Designing a minibinder against the arginine repressor

The target is the arginine repressor from Chloroflexota.

Target sequence: MDLGKSVRHRALRELVSRRGIRTQRELVAALRGQGVPSTQATMSRDITELGLTKAERNGSIVYVLPTGGSVEQAAEERLRALLREVPLDAAVAGRILVLRTLPGSAHAVAASLDRLRLPEIVGTVAGDDTLFVALADEAGLRSLRARLTSIAEGHSQDSDGR

Starting binder: GISDAEMDALIEEIYDAFEESPDVEETFQEYKAYLRENRGEFSPEQQEELLIILIQMREDFEEERQQ

A model of the two together, with the target as the first chain:
Amino acid sequence: MDLGKSVRHRALRELVSRRGIRTQRELVAALRGQGVPSTQATMSRDITELGLTKAERNGSIVYVLPTGGSVEQAAEERLRALLREVPLDAAVAGRILVLRTLPGSAHAVAASLDRLRLPEIVGTVAGDDTLFVALADEAGLRSLRARLTSIAEGHSQDSDGR
Amino acid sequence: GISDAEMDALIEEIYDAFEESPDVEETFQEYKAYLRENRGEFSPEQQEELLIILIQMREDFEEERQQ
């Protein structure tokens, strides 16, 4: 167990809860000022691991802890960010959701889905541009497909646009 | 996959590249392509982590450039 990491993560959570900090560079400087050394690489990895995101507060965009405090919400925000950069197309084959993406991207998508720890997923297989997701039943498949569609489209209006 | 030390070195390199970059989006697209072209060197978890870090750095540096 890395006790220095645990101390650093606690300091980082407390710092973000108490102060409006805008950038990774500022986070490193603030921790250093508290006697908690960090490199830029360490900070980048901590931000990703802790699921820190940015939100508006008093007219500034600052780092905040995940709303609701759950690892799953942090994982969903990471998947949302990823899917803005690597498009995903979904099709159904029985109880398998077939996800197609850009060449070279399927493994990153699979890793991101795994972080969600969704109980309806029985297993996944990733190639270079294709991911097969096996679902336990049709309800789980429909739920996952709807979730992925919502994440990929963001906050657009109803898709009914007829 | 690569070691943690190699991950840290790559992340520092990417950060320095953004810091020196005259065009944040161009730097982002160059490293996105680099990660894709060299994906065989990274575990799936490393591929995901690096891409997320790259996205976060773009956001930070775009904000800094607009001040």
């Amino acid at each position: 167990m890395d006790l220095g990491k645990s101390v650093r993560h606690r300091a980082l959570r407390e710092l973000v809860s108490r102060r409006g900090i805008r950038t990774q560079r500022e986070l490193v400087a603030a921790l250093r000022g508290q006697g908690v050394p960090s490199t830029q690489a360490t900070m980048s990895r901590d931000i990703t691991e802790l699921g820190l995101t940015k939100a508006e507060r008093n007219g500034s965009i600052v780092y905040v802890l995940p709303t609701g405090g759950s690892v799953e919400q942090a994982a969903e925000e990471r998947l949302r960010a990823l899917l803005r950069e690597v498009p995903l197309d979904a099709a159904v084959a029985g109880r398998i959701l077939v996800l197609r993406t850009l060449p070279g991207s399927a493994h990153a998508v699979a890793a991101s889905l795994d972080r969600l720890r969704l109980p309806e997923i029985v297993g996944t297989v990733a190639g270079d541009d294709t991911l097969f997701v096996a679902l336990a039943d049709e309800a789980g498949l429909r739920s996952l497909r709807a979730r992925l569609t919502s994440i990929a489209e963001g906050h657009s209006q109803d898709s009914d646009g007829r | 996959g690569i070691s943690d030390a190699e991950m840290d070195a790559l992340i520092e390199e990417i950060y320095d590249a953004f810091e020196e970059s005259p065009d944040v989006e161009e730097t982002f697209q160059e490293y996105k392509a680099y990660l894709r072209e060299n994906r065989g060197e990274f575990s799936p978890e490393q591929q995901e982590e690096l891409l997320i870090i790259l996205i976060q750095m773009r956001e930070d540096f775009e904000e800094e450039r607009q001040q």

All structures and binding effects described here are computed, not measured.

The first mutant is Glu19Trp/Met57Ile. Binder Glu19, in helix 1, forms a salt bridge with target Arg25, and Met57, in helix 3, grazes target Gln24 and Ser44. Should the binder carry these mutations, its predicted affinity holds about steady. Trp19 lies against the arginine, perhaps making up for the lost charge pair, and Ile57 stays peripheral. The starting design remains the current lead.

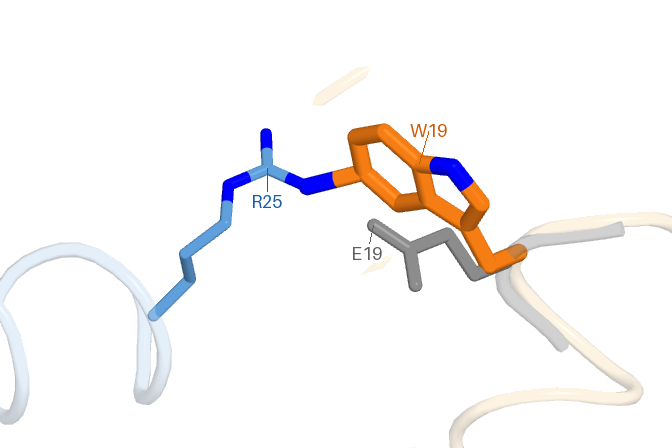
Glu19Trp beside target Arg25, with the old side chain gray, the new one orange and the target blue. In every panel, a dashed line is a polar contact in that particular model; only those that persist from model to model count as bonds in the text.

In Glu19Tyr/Gln47Ser/Glu49Leu, the original glutamates pair with target Arg25 and Arg45 respectively, while Gln47 skims target Gly104, His107 and Ala108. The predicted effect is strongly unfavorable for binding. Tyr19 hardly reaches target Arg25, Leu49 rests on target Thr48, and binder Met7 leaves target Arg45. The lost salt bridges are a likely cause.

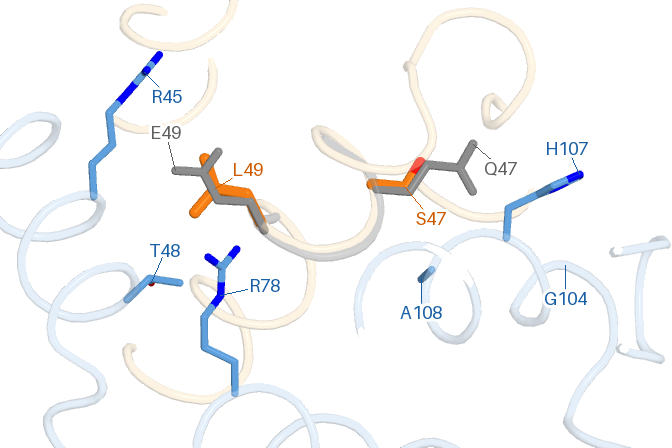
Glu49Leu and Gln47Ser near target Arg45, Thr48 and Ala108.

Glu12Ile/Arg39Lys replaces a helix 1 glutamate that hydrogen bonds to the backbone of target Gln40 and Ala41, and a helix 2 arginine that meets target Gly104 and Asp128. If you make these mutations, predicted binding goes down. Lys39 keeps the arginine's contacts, whereas Ile12 only leans on target Ala41. Its side chain cannot hydrogen bond, which may explain the drop.

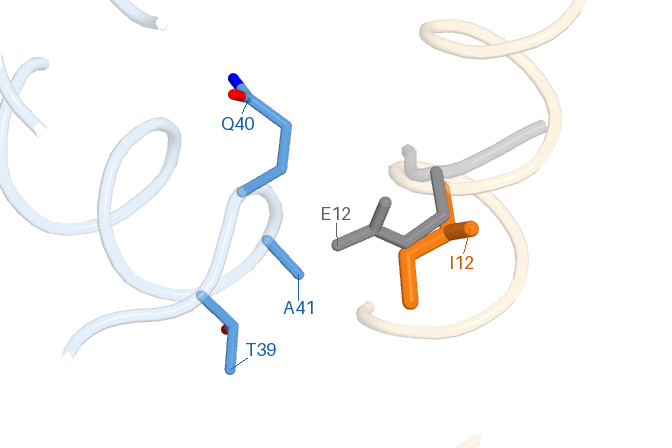
Glu12Ile with target Thr39, Gln40 and Ala41.

Glu12Asp/Tyr15Ile/Phe28Tyr changes the same glutamate, a tyrosine touching target Arg25 and Gln40, and a phenylalanine against target Glu85. Should the binder carry this set, its affinity is expected to fall. Tyr28 gains a hydrogen bond to target Glu85, but Ile15 loses the one to target Arg25, and Asp12 seems too short to bond to the target backbone.

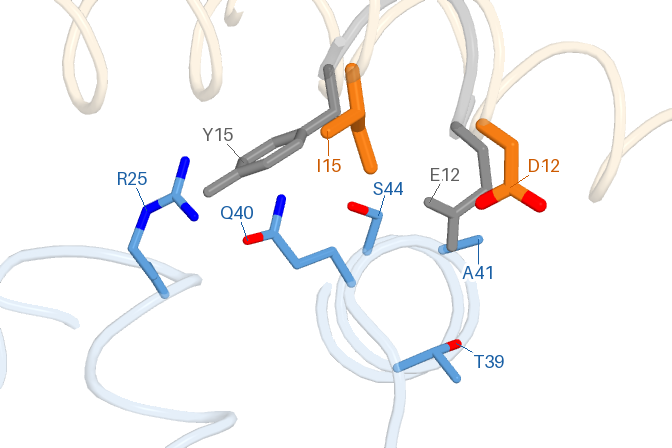
Glu12Asp and Tyr15Ile near target Arg25, Gln40 and Ala41.

Glu45Asp/Glu63Gln alters opposite ends of helix 3, where Glu45 brushes target Ala111 and Glu63 pairs with target Lys54. The computed effect is favorable for binding. Asp45 forms a salt bridge with target Arg115, and Gln63 hydrogen bonds to target Lys54 and the backbone of Ile61. An amide can donate as well as accept hydrogen bonds, which may suit this strand, though either mutation could account for the gain. This mutant becomes the current lead.

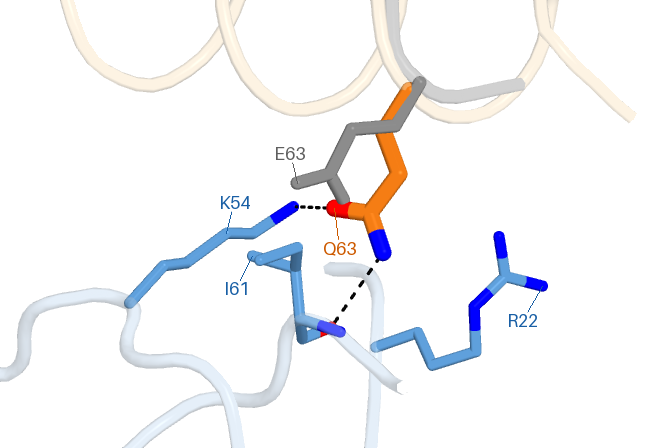
Glu63Gln with target Arg22, Lys54 and Ile61.

In Tyr15Gln/Ile52Leu, the old tyrosine rests on target Gln40 and the isoleucine sits among target Thr48, Arg78, Ala81 and Leu82. If you make this pair, modelled binding goes down. The new residues keep the same partners, so their contacts do not explain the result, although binder Glu12 loses its bond to target Gln40.

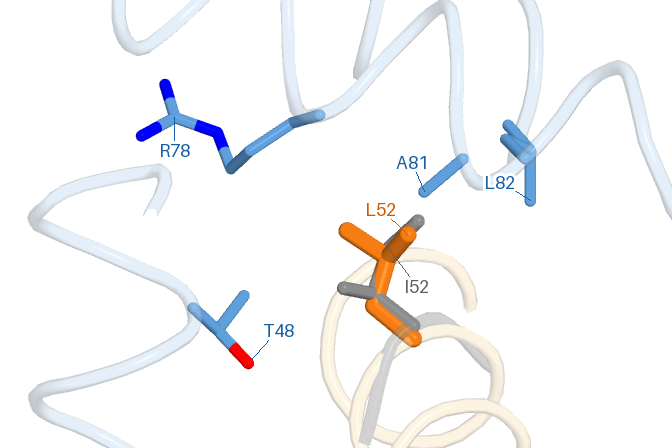
Ile52Leu among target Thr48, Arg78, Ala81 and Leu82.

Gln56His/Met57Leu/Glu59Asp lies in helix 3. Gln56 hydrogen bonds to target Thr48, Met57 grazes target Gln24 and Ser44, and Glu59 lies against target Lys54. Should the binder carry these mutations, its predicted affinity rises. His56 settles against target Ile47, Leu57 remains peripheral, and Asp59 pairs with target Arg84. The new packing and salt bridge plausibly outweigh binder Arg58 now lying near that arginine. The current lead takes on all three mutations.

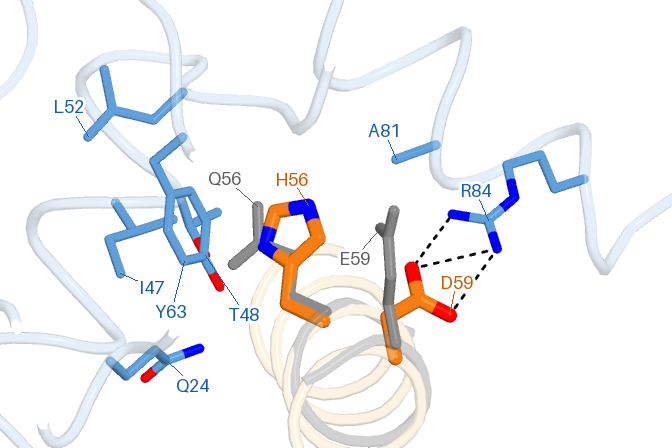
Gln56His and Glu59Asp near target Ile47, Thr48 and Arg84.

Leu51Met/Arg58Lys replaces a leucine against target Leu82 and an arginine that pairs with target Glu85 close to Arg84. The predicted effect is about neutral for binding. Met51 keeps the hydrophobic contact, and Lys58 keeps the salt bridge without the like-charge encounter, which suggests that encounter costs little. The current lead is unchanged.

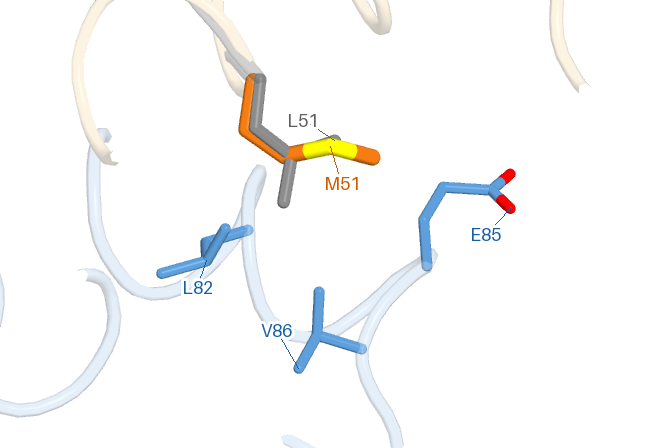
Leu51Met with target Leu82, Glu85 and Val86.

Glu12Lys/Glu48Gly changes Glu12, bonded to the backbone of target Gln40 and Ala41, and Glu48, which bridges target Arg78 and Arg115 and hydrogen bonds to Ser112. If you make these mutations, binding is expected to go down. Lys12 finds no lasting partner and Gly48 only skims target Ala108. Losing either acid's polar contacts could be responsible.

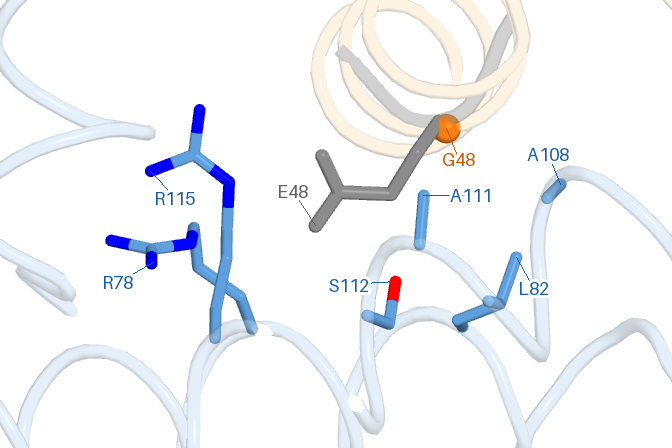
Glu48Gly near target Arg78, Ala108, Ser112 and Arg115.

Glu12Arg/Gln63Arg replaces that same backbone-binding glutamate and the glutamine bonded to target Lys54 and Ile61. Should the binder carry both arginines, its computed affinity falls sharply. The hydrogen bonds at these positions disappear, and binder Lys32 loses its salt bridge to target Glu85. Arg63 also sits close to target Lys54, where repulsion probably adds to the cost.

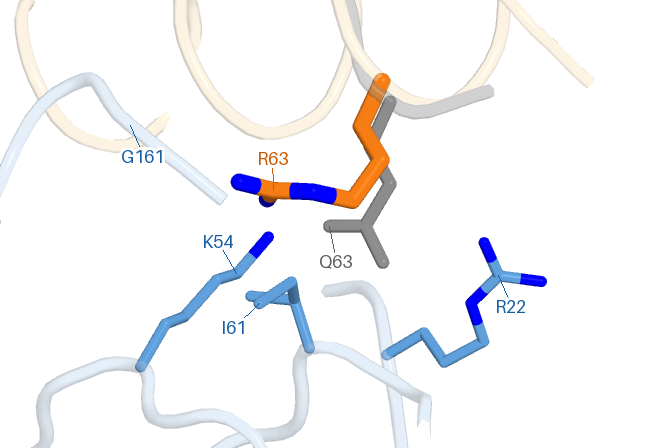
Gln63Arg with target Arg22, Lys54 and Ile61.

In Asp8Tyr/Tyr15His/Asp60Trp, the original Asp8 pairs with target Arg45 and Tyr15 touches target Gln40. Binder Asp60 pairs with target Lys54 and hydrogen bonds to target Tyr63 and the Gln24 backbone. The modelled effect is unfavorable for binding. Tyr8 lies along target Ala41, Thr42 and Arg45, and His15 bonds to target Gln40. Trp60 merely leans on target Lys54, making the lost polar network a likely cause.

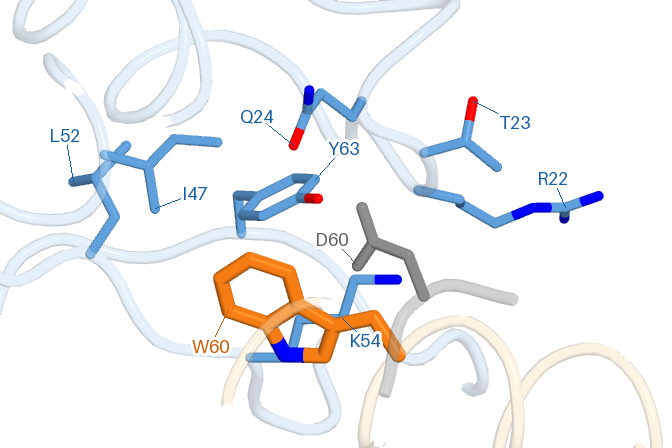
Asp60Trp near target Thr23, Gln24, Lys54 and Tyr63.

Glu48Gln/Ile55Asn/Leu57Lys changes the acid between target Arg78 and Arg115, an isoleucine against target Glu85, and a peripheral leucine. If you make this set, predicted binding goes down steeply. Gln48 still bonds to target Ser112, Asn55 bonds to the backbone of target Ala81, and Lys57 to target Gln24, Gln40 and Ser44. These hydrogen bonds apparently cannot replace the salt bridges lost at binder positions 48 and 45.

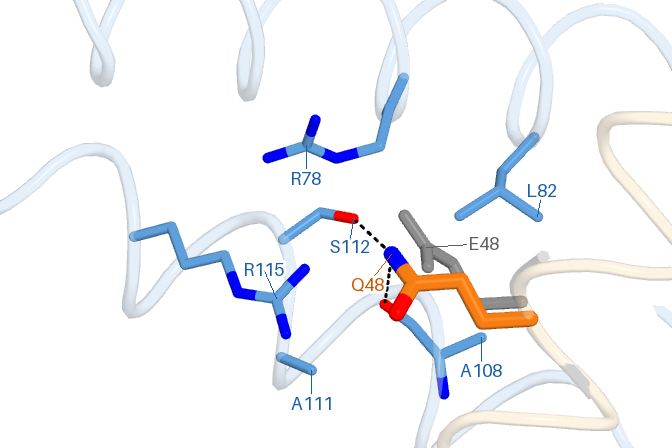
Glu48Gln with target Arg78, Ser112 and Arg115.

Ile11Leu/Ile52Asn/Ile53Tyr replaces isoleucines that touch target Ala41 and Arg45, Thr48 and Arg78, and Ser44 and Arg45, respectively. Should the binder carry these mutations, its affinity is predicted to fall a long way. Leu11 and Tyr53 lose target Arg45, as do binder Asp4 and Met7, and Asn52 loses target Thr48. The changed shapes and polarity probably spoil the fit along this target helix.

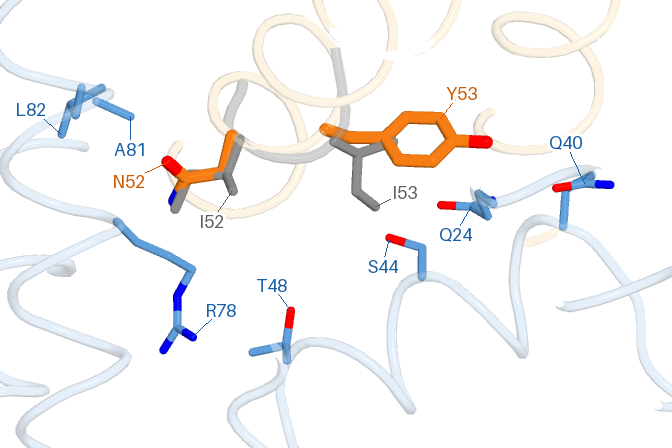
Ile53Tyr and Ile52Asn near target Ser44, Thr48 and Arg78.

In Ile11Leu/Glu48Lys/Glu49Asp, the old Ile11 and Glu49 meet target Arg45, and Glu48 bridges target Arg78 and Arg115. The expected effect is strongly unfavorable for binding. Leu11 keeps its contacts, but the shorter Asp49 loses its salt bridge, and Lys48 puts a positive charge between arginines that likely repel it.

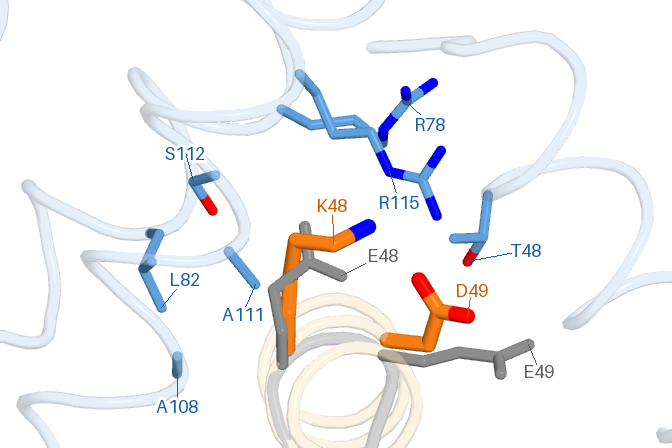
Glu48Lys and Glu49Asp with target Thr48, Arg78 and Arg115.

Asp8Tyr/Tyr15Ile/Arg39Ser changes the partners of target Arg45, Gln40 and Asp128, respectively. If you make these mutations, computed binding roughly stays put. The salt bridges at binder positions 8 and 39 go, along with the contacts of binder Glu12. Packing may compensate, since Tyr8 covers target Ala41, Thr42 and Arg45, and Ile15 meets target Gln40 and Ala41. The mutations are not carried forward.

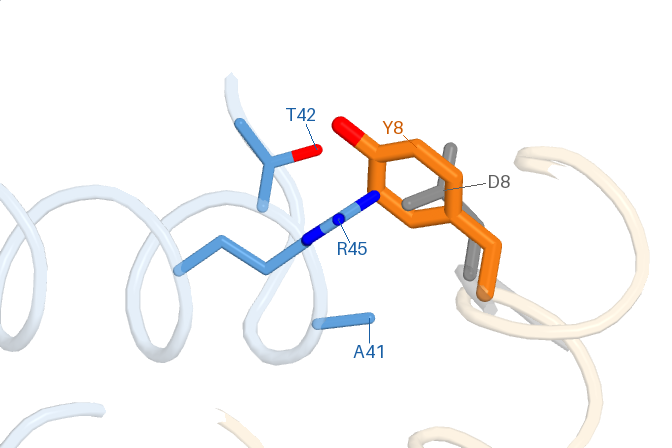
Asp8Tyr beside target Ala41, Thr42 and Arg45.

Glu48Phe/Leu57Ala/Asp60Asn replaces the acid facing target Arg78 and Arg115, the peripheral leucine, and the acid facing target Lys54. Should the binder carry this set, its modelled affinity falls sharply. Phe48 fits against the arginines without balancing their charge, Ala57 has no stable contact, and Asn60 keeps only the backbone bond to target Gln24. Binder Asp59 also parts from target Arg84, so lost charge pairing is the probable reason.

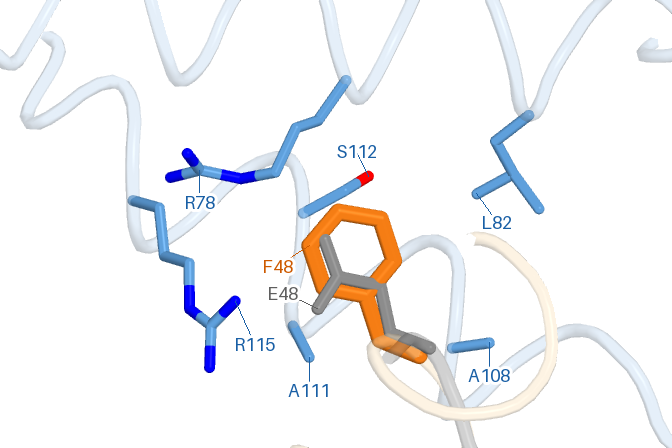
Glu48Phe among target Arg78, Leu82, Ser112 and Arg115.

In Asp4Leu/Leu51Ala/Asp60Leu, the original aspartates pair with target Arg45 and Lys54 respectively, and Leu51 rests on target Leu82. The predicted effect is highly unfavorable for binding. Leu4 and Ala51 scarcely reach the target, and Leu60 only lies against target Gln24. Polar and hydrophobic contacts vanish together, and both losses may contribute.

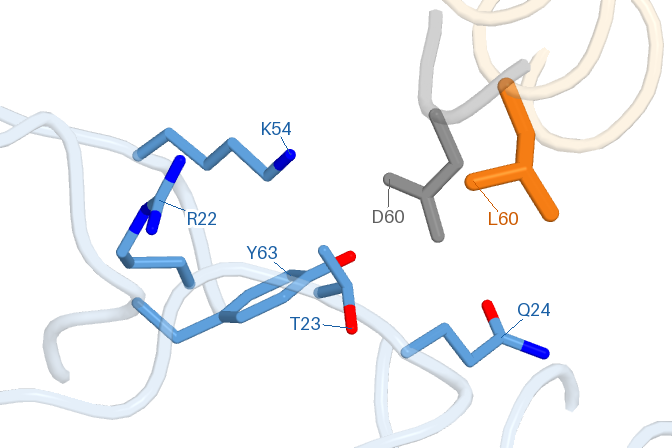
Asp60Leu with target Gln24, Lys54 and Tyr63.

Glu48Lys/Leu57Ile changes the glutamate between target Arg78 and Arg115 and the leucine grazing target Gln24, Gln40 and Ser44. If you make this pair, predicted binding goes far down. Ile57 remains peripheral and appears in an earlier neutral mutant, so the likelier cause is Lys48 facing the arginines with a like charge.

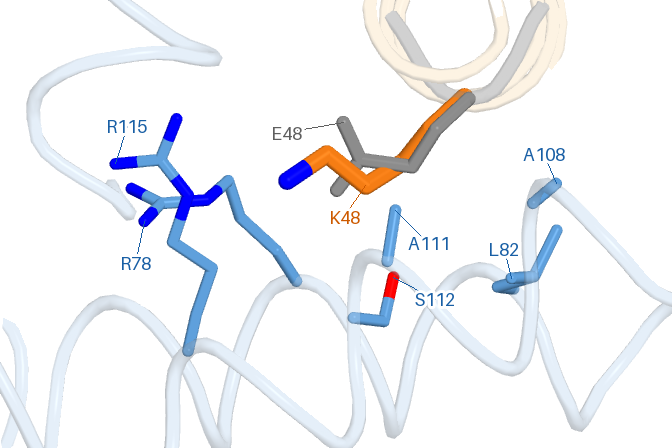
Glu48Lys near target Arg78, Ser112 and Arg115.

His56Gln/Leu57Met/Gln63Glu restores starting residues where His56 touches target Ile47, Leu57 is peripheral, and Gln63 bonds to target Lys54 and Ile61. Should the binder carry these reversions, its affinity is expected to fall. Each restored residue makes only glancing contact, and binder Lys32 loses its salt bridge to target Glu85. This suggests that His56, Leu57 and Gln63 help as a group, without separating their shares.

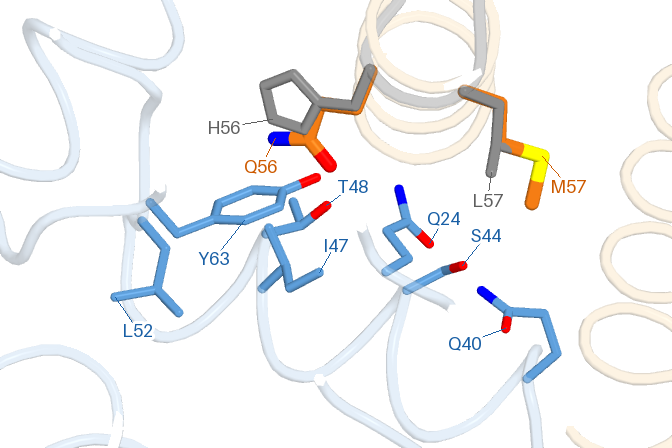
His56Gln and Leu57Met near target Gln24, Ser44 and Ile47.

The best design overall carries Glu45Asp/Gln56His/Met57Leu/Glu59Asp/Glu63Gln. It is predicted to bind far better than the starting design, with a confidently modelled interface.

Final binder: GISDAEMDALIEEIYDAFEESPDVEETFQEYKAYLRENRGEFSPDQQEELLIILIHLRDDFEQERQQ

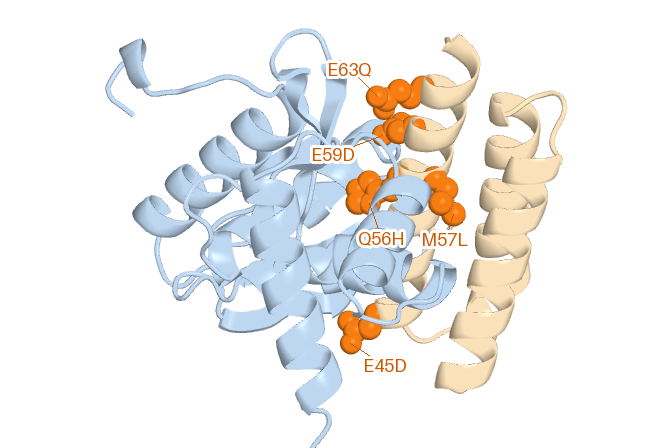
The whole final complex, with the target pale blue, the binder pale orange and the side chains that differ from the start as orange spheres.

The predictions favor a binder whose helix 3 presents acids to the target's basic residues. Glu48 faces target Arg78 and Arg115, Glu49 faces target Arg45, and Asp60 joins target Lys54, Tyr63 and Gln24. Every mutant replacing one of them fares worse, though always alongside other mutations. The improved designs add short acids at binder positions 45 and 59 for target Arg115 and Arg84, a histidine at 56 against target Ile47, and a neutral amide at 63 for target Lys54 and Ile61.

For packing, the models favor keeping binder Ile52 and Ile53, with leucine or methionine at 51. In helix 1, glutamate is preferred at 12 for the backbone of target Gln40 and Ala41, although one mutant loses those bonds at no net predicted cost. Binder positions 8, 15, 19, 39, 57 and 58 accept some change in the right combination. The predictions argue against positive charge at binder positions 12, 48 and 63, and against trading the acids at 48, 49 and 60 for neutral or hydrophobic side chains, even ones that make new contacts.